A leucine on one strand of the target, a NUDIX domain-containing protein from Brevibacillus, sat in the middle of a largely hydrophobic patch, within reach of both a helix and a strand of an 86-residue minibinder.

Target: MATKMVSTVIVQEDQFLLIREESKECGGLWNIPSGVVQAGEKIMDAAVREASEKTALQVDLIGLAGIYQFVDATGEQVVCNVFTATVSGGSIQIDGTKIIEARWFRLTEIEQLDDDTLCHAHLVRRVFEDIKNNGKNG

Starting binder: MYDIEIDPDSLKSFTIRLPDDDEVMEKMEEIMKEIEKIFKGKVAKLKLTIKDDKMEIRIELDKPLTKEERKDAAKRLKKALKKILK

Here is the predicted structure of the unmutated complex.
Amino acid sequence: MATKMVSTVIVQEDQFLLIREESKECGGLWNIPSGVVQAGEKIMDAAVREASEKTALQVDLIGLAGIYQFVDATGEQVVCNVFTATVSGGSIQIDGTKIIEARWFRLTEIEQLDDDTLCHAHLVRRVFEDIKNNGKNG
Amino acid sequence: MYDIEIDPDSLKSFTIRLPDDDEVMEKMEEIMKEIEKIFKGKVAKLKLTIKDDKMEIRIELDKPLTKEERKDAAKRLKKALKKILK
Repeated sequence: MATKMVSTVIVQEDQFLLIREESKECGGLWNIPSGVVQAGEKIMDAAVREASEKTALQVDLIGLAGIYQFVDATGEQVVCNVFTATVSGGSIQIDGTKIIEARWFRLTEIEQLDDDTLCHAHLVRRVFEDIKNNGKNG
Repeated sequence: MYDIEIDPDSLKSFTIRLPDDDEVMEKMEEIMKEIEKIFKGKVAKLKLTIKDDKMEIRIELDKPLTKEERKDAAKRLKKALKKILK
């Protein structure tokens, strides 16, 4: 069975929130707030929970950027549901140990990041390309 | 049994409304592939939106349909989605 994951692309004023985490896989690299769907948890609830746990933000999901399947470095099949969301409450609070930094990026700034600064760069690039192609009017 | 709404918004666009249910989410890739199949690759944009506890799929085509083609497409979409979600 594939591992179910969620990522939450938080949008504010045409900017997107990325975080840097301490982890074995992606230590110090930029990523979309992401996590594993817990047993018995609805996928959309997991997206809101993970955003809150990693950033302290409360979010409203506004769309689905895509559903991505891949095999991770350990050979585990992963299904990642990537949502877009807006902030409905809270303020960014970073614990300073597991989550090192959070920063708002414009899409053009994300496009200019080196791939070796991104956790799962191929996935992150595809997600933002899909968001760009599904773009809003204006 | 899911409440499936399909609105033809214009001569070249449709909105499908589905509940924001995990079973719908798990079948979303199949749903999107079927939409592409029904329109034979003429989908210019396919956008998913979440609003008021509903999943909305907005379909925009590269060229407009006739009124009759639009009715037929909506009927075919509804039939296909009922099959996928049962």

That leucine was the target's Leu64, and the patch also included its Ile43, Met44, Ile67 and Phe83. All structures and binding effects described here came from model predictions, and experiments might show something different. Every mutation was made in the binder and compared with the working design, the best one up to that point.

## Trial 1: Three acidic residues

D20S+D22W+E29D altered a loop and the binder's first helix. Asp20 had touched the target's Met44, and Glu29 its Ile67. Asp22 had rested against target Lys42 and Ile43, hydrogen-bonding to the Ile43 backbone. Predicted affinity fell. The variant could not be placed reliably, and no single mutation could be blamed.

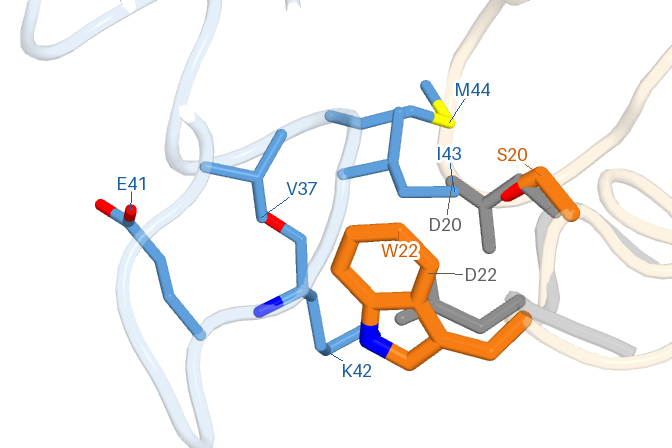
D22W and D20S, overlaid on the earlier pose near target Lys42, Ile43 and Met44, with old side chains gray, new ones orange and target residues blue. Dashes in these pictures mark polar contacts in a single prediction; the discussion ignores those that don't recur across predictions.

## Trial 2: Tyrosine at 22

D22Y alone replaced the aspartate bonded to the target's Ile43 backbone. It ranked lower, with no dependable pose. Ile43 lies at the start of a helix, where backbone NH groups lack partners, and a compact carboxylate probably served them better than a bulky ring.

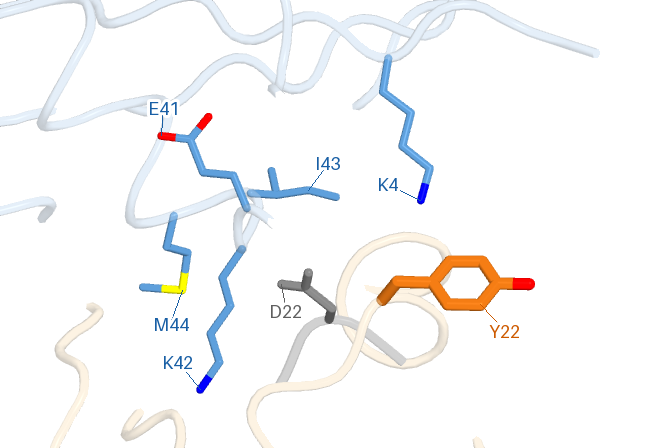
D22Y beside target Lys42, Ile43 and Met44.

## Trial 3: Alanine at 46

L46A shortened a strand residue that had no consistent contact with the target. The mutation was predicted to be harmless but brought no gain, and Leu46 stayed. The pose was too uncertain to interpret.

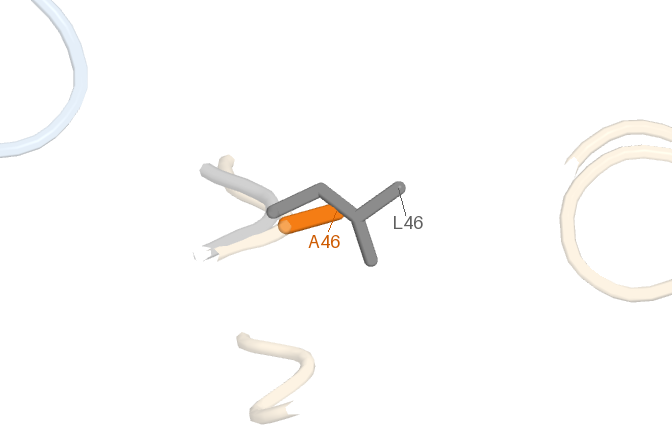
L46A, with no target residue near enough to be drawn.

## Trial 4: Lysine at 48

L48K changed a residue on the binder's third strand that had leaned on target Leu64. Predicted affinity rose sharply, and the variant became the working design.

Lys48 still touched Leu64, and their backbones now shared a hydrogen bond. The binder's Met55 also reached Leu64. Lysine can offer a hydrocarbon stem for packing while its charge stays in water, which may have let the two strands pair more closely.

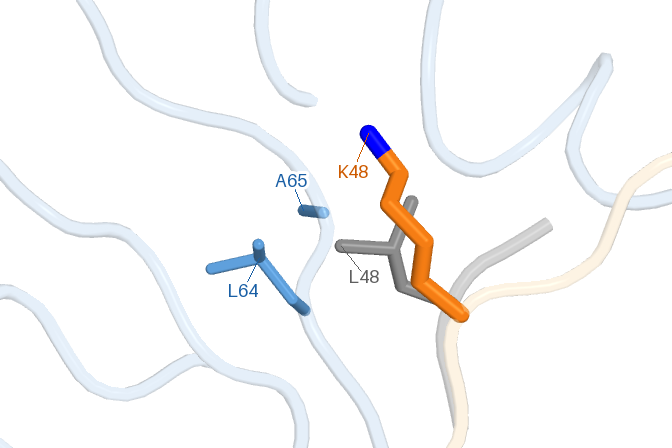
L48K beside target Leu64 and Ala65.

## Trial 5: Two leucines and an arginine

D20L+M25L+K42R came next. In the working design, Asp20 formed a salt bridge and a backbone hydrogen bond with the target's Lys42, while Met25 lay against its Ile43, Leu64, Ile67 and Phe83. The binder's own Lys42 had no regular partner on the target. The combination was computed to be favorable, and all three mutations were carried forward.

Leu20 exchanged the polar contacts for packing on target Met44, which the binder's Ile50 no longer touched. Leu25 kept the methionine's neighbors, and Arg42 stayed clear of the interface. Better hydrophobic fit was a plausible cause, though this trial could not divide the credit.

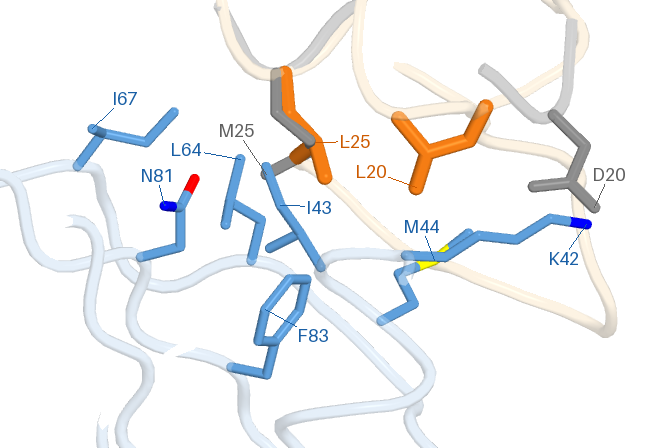
M25L and D20L among target Lys42, Ile43, Met44, Leu64, Ile67 and Phe83.

## Trial 6: Glycine, serine and tyrosine

D22G+V43S+K48Y replaced Asp22, bonded to target Ile43, and Lys48, paired with target Leu64, along with the binder's Val43, which made no lasting contact. The variant ranked much lower and yielded no trustworthy pose. Disturbing two hydrogen-bonded positions together may have been the cause.

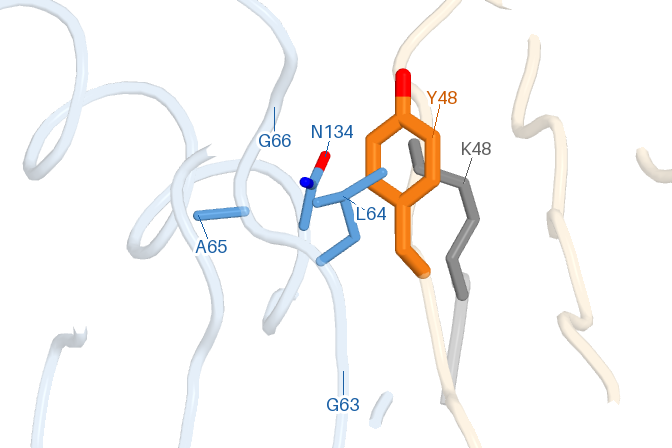
K48Y near target Gly63, Leu64, Ala65 and Gly66.

## Trial 7: Proline at 22

D22P put a rigid ring in place of the aspartate that met target Lys42 and Ile43. It was predicted to be very harmful, and the binding geometry was unresolved. Proline's side chain cannot accept a hydrogen bond, which probably left the Ile43 backbone without its partner.

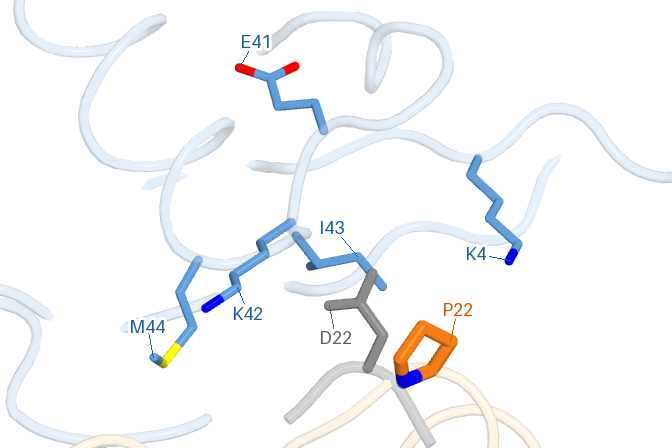
D22P near target Lys42, Ile43 and Met44.

## Trial 8: Glutamine at 26

E26Q neutralized the glutamate that formed a salt bridge with the target's Lys4. Predicted affinity was essentially unchanged, and Glu26 was retained. Gln26 only grazed Lys4, suggesting that the bridge contributed little, as is common for ion pairs exposed to water.

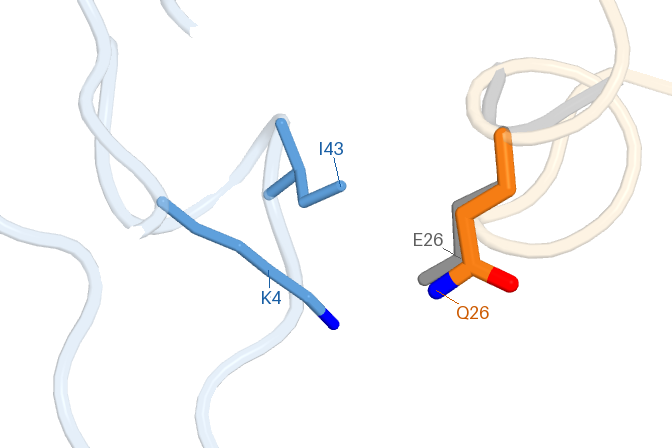
E26Q beside target Lys4 and Ile43.

## Trial 9: Tyrosine at 25

L25Y enlarged the side chain nestled among target Ile43, Leu64, Ile67 and Phe83. The variant was predicted to bind far more weakly. Tyr25 lost Ile67 and reached target Met44, which the binder's Ile50 also touched again. A long, flat ring with a polar tip apparently fitted this hollow poorly.

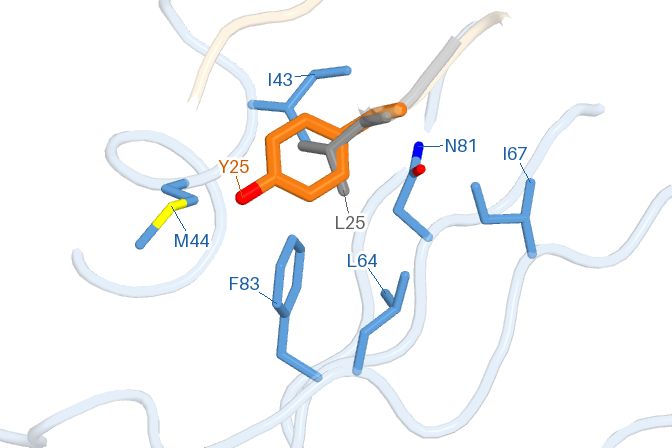
L25Y among target Ile43, Met44, Leu64, Ile67 and Phe83.

## Trial 10: Threonine at 22

D22T substituted a small, neutral side chain for the aspartate held against target Lys42 and Ile43. Predicted affinity fell steeply. Thr22 merely brushed Ile43, and the hydrogen bond was gone. Its hydroxyl seemingly lacked the reach or charge to stand in for a carboxylate.

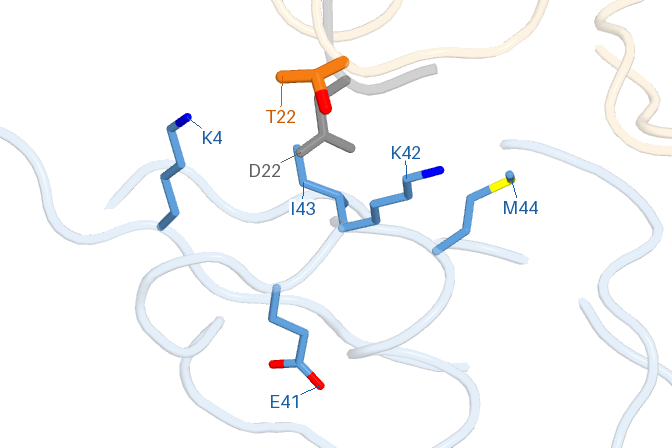
D22T beside target Lys42 and Ile43.

## Trial 11: Methionine at 25

L25M restored the starting residue where leucine touched target Ile43, Leu64, Ile67 and Phe83. It was computed to be strongly unfavorable. Met25 gave up Ile67 and met the polar target residue Asn81. This isolated reversal suggested that leucine had contributed to the gain in trial 5, perhaps because its branched, less flexible shape filled the hollow better.

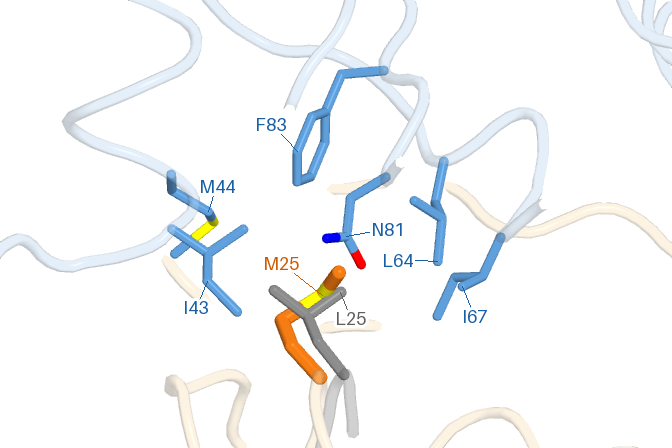
L25M among target Ile43, Leu64, Ile67, Asn81 and Phe83.

## Trial 12: One helix and two strand positions

E26Q+T49I+I50N replaced Glu26, the partner of target Lys4, and Thr49, which skimmed target Ile62 and Gly63. It also replaced Ile50, which packed against target Leu61, Ile62, Gly63 and Phe83 and shared a backbone hydrogen bond with Ile62. The variant ranked far lower.

The binder shifted, with Asn50 now bonding to the backbone of target Leu64. Ile49 touched target Asn134, and Gln26 bonded to the backbone of target Glu41. Meanwhile the binder's Leu20, Asp22 and Leu25 lost their packing on Met44, Ile43 and Leu64, respectively. Since E26Q alone had been neutral, the strand mutations were the likelier cause.

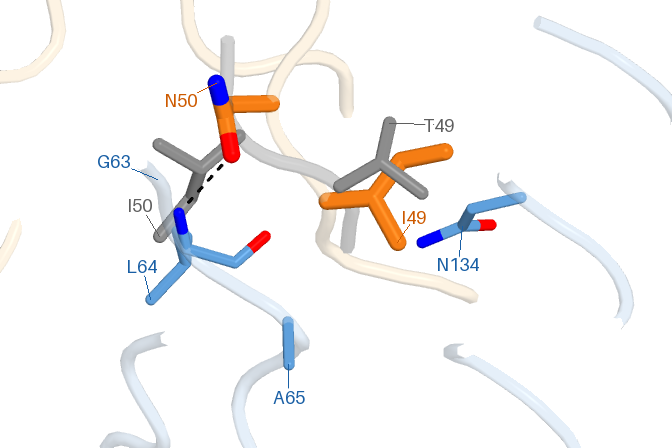
I50N and T49I near target Gly63, Leu64 and Asn134, with the old binder overlaid on the new pose.

## Trial 13: Glutamine at 50

I50Q alone changed the isoleucine that paired with target Ile62 and touched Phe83. Predicted affinity fell a long way. The binder moved again, and Gln50 hydrogen-bonded to the target's Leu64 backbone, leaving Ile62 and Phe83. Binder residues Leu25 and Met28 both lost Leu64. Both amides tried at position 50 accompanied a shift, so isoleucine's nonpolar packing probably held the strands in register.

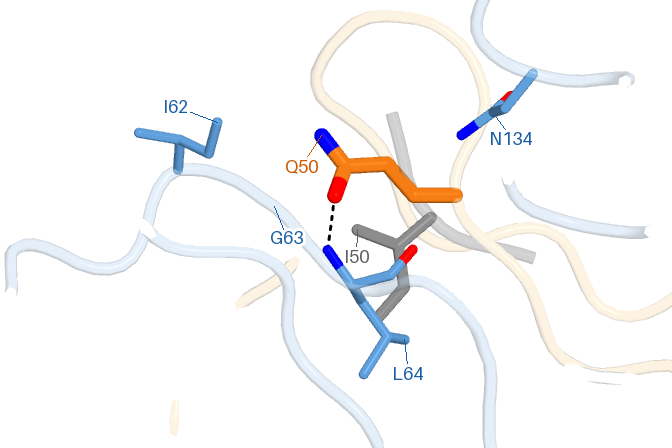
I50Q near target Ile62, Gly63 and Leu64, with the old binder overlaid on the new pose.

## Trial 14: Glutamate at 22

D22E added one methylene to the acid that touched target Lys42 and bonded to Ile43. The mutation was predicted to be harmful, though less so than proline or threonine. Glu22 preserved the aspartate's contacts, and the binder's Glu29 gained a hydrogen bond to target Gln69, but Leu25 lost target Leu64. The extra length may have nudged the helix away from its best packing.

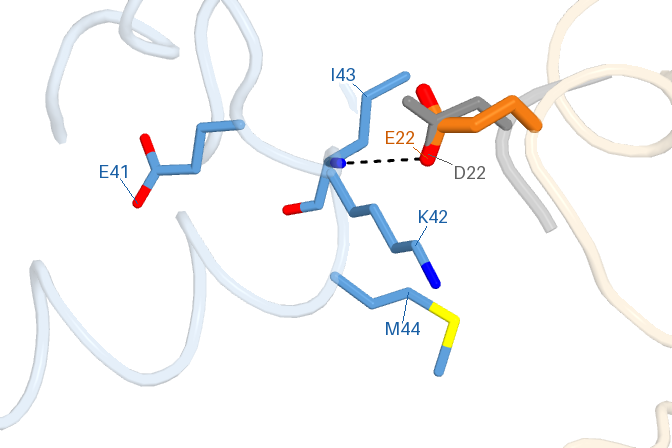
D22E beside target Lys42 and Ile43.

## Trial 15: Isoleucine, phenylalanine and glutamate

D22I+L25F+L46E replaced the aspartate bonded to target Ile43, the leucine in the hydrophobic hollow, and Leu46, which lightly touched target Asn134. The set was computed to be highly unfavorable, and no reliable pose emerged. Losing the carboxylate and adding a ring at 25 both echoed earlier losses, but their effects could not be separated.

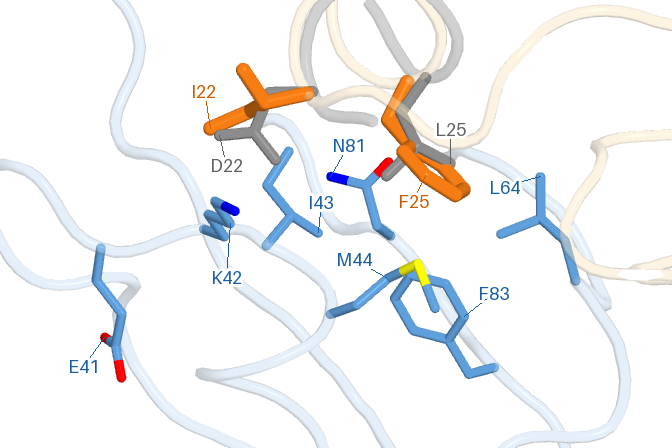
L25F and D22I near target Lys42, Ile43, Leu64 and Phe83.

## Trial 16: Serine and two aromatics

L25S+M28F+A44Y changed Leu25 in the hollow, Met28 against target Leu64 and Ile67, and Ala44, which had no stable contact. Much weaker binding was predicted.

Ser25 traded its hydrophobic neighbors for a hydrogen bond to target Asn81. Phe28 kept the methionine's partners, and Tyr44 reached target Asn137. The binder's Asp22 left Lys42 and Ile43 for a salt bridge with target Lys4. Emptying the hollow may have unsettled the helix, although the aromatics could also have contributed.

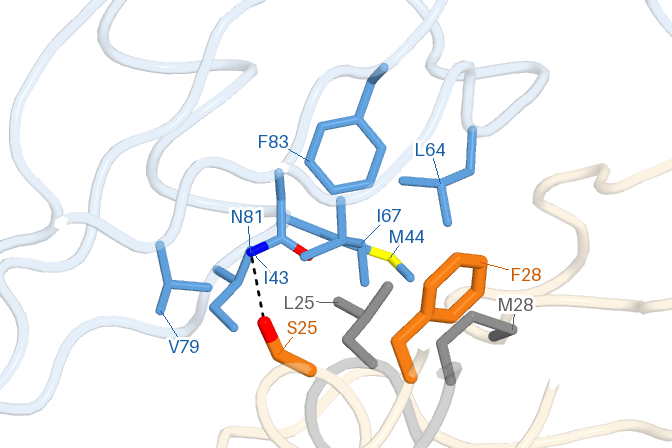
L25S and M28F among target Ile43, Leu64, Ile67, Asn81 and Phe83.

## Trial 17: Isoleucine at 29

E29I replaced a helix glutamate that by now made only glancing contact with target Gln69. Predicted affinity rose, and the mutation joined the working design. Ile29 packed against the target's Ile67 and Gln69, probably extending the hydrophobic face of the helix over a surface that a charged side chain had covered poorly.

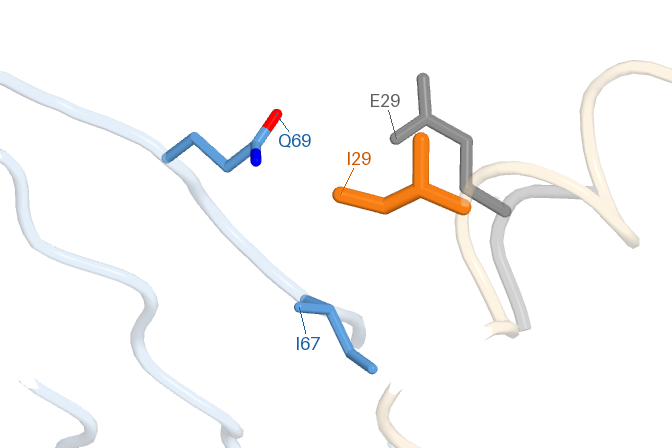
E29I beside target Ile67 and Gln69.

## Trial 18: Positions 14, 30 and 82

F14L+E30Q+K82E altered three residues that had no persistent contact with the target. The variant ranked about level with the working design and was not adopted. The new side chains also stayed off the interface, which probably explained the lack of effect.

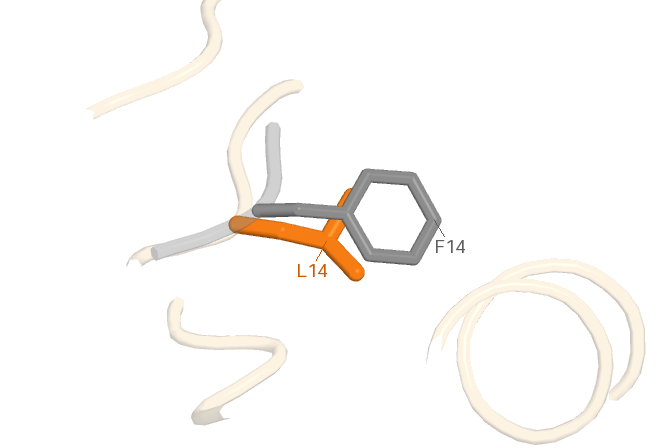
F14L, with no target residue within drawing range.

## What the predictions favored

The best design came from trial 17 and carried D20L+M25L+E29I+K42R+L48K. It ranked far above the starting binder, and its interface was modelled with confidence.

Final binder: MYDIEIDPDSLKSFTIRLPLDDEVLEKMIEIMKEIEKIFKGRVAKLKKTIKDDKMEIRIELDKPLTKEERKDAAKRLKKALKKILK

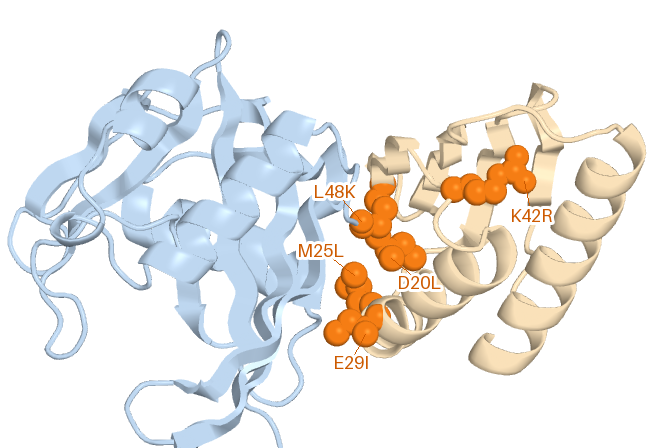
The whole final complex, with the target pale blue, the binder pale orange and side chains that differ from the start shown as orange spheres.

The predictions favored a binder that paired a strand with the target's backbone and laid a nonpolar helix face beside it. On the binder's strand, Ile50 bonded to target Ile62 while packing on Phe83, and Lys48 bonded to target Leu64, which Met55 also covered. On the helix, leucine at 25 best suited the hollow formed by target Ile43, Leu64, Ile67 and Phe83, with Met28 and Ile29 continuing the cover across Ile67. Leu20 covered target Met44, though its contribution was never isolated.

The key polar side chain was the binder's Asp22, apparently because a short carboxylate suited the backbone of target Ile43. The salt bridge from Glu26 to target Lys4 seemed dispensable. The predictions argued against every replacement tried for Asp22, against tyrosine or methionine at 25, and against polar amides at 50. They also gave little reason to seek new hydrogen bonds at the expense of the packing around the target's Leu64.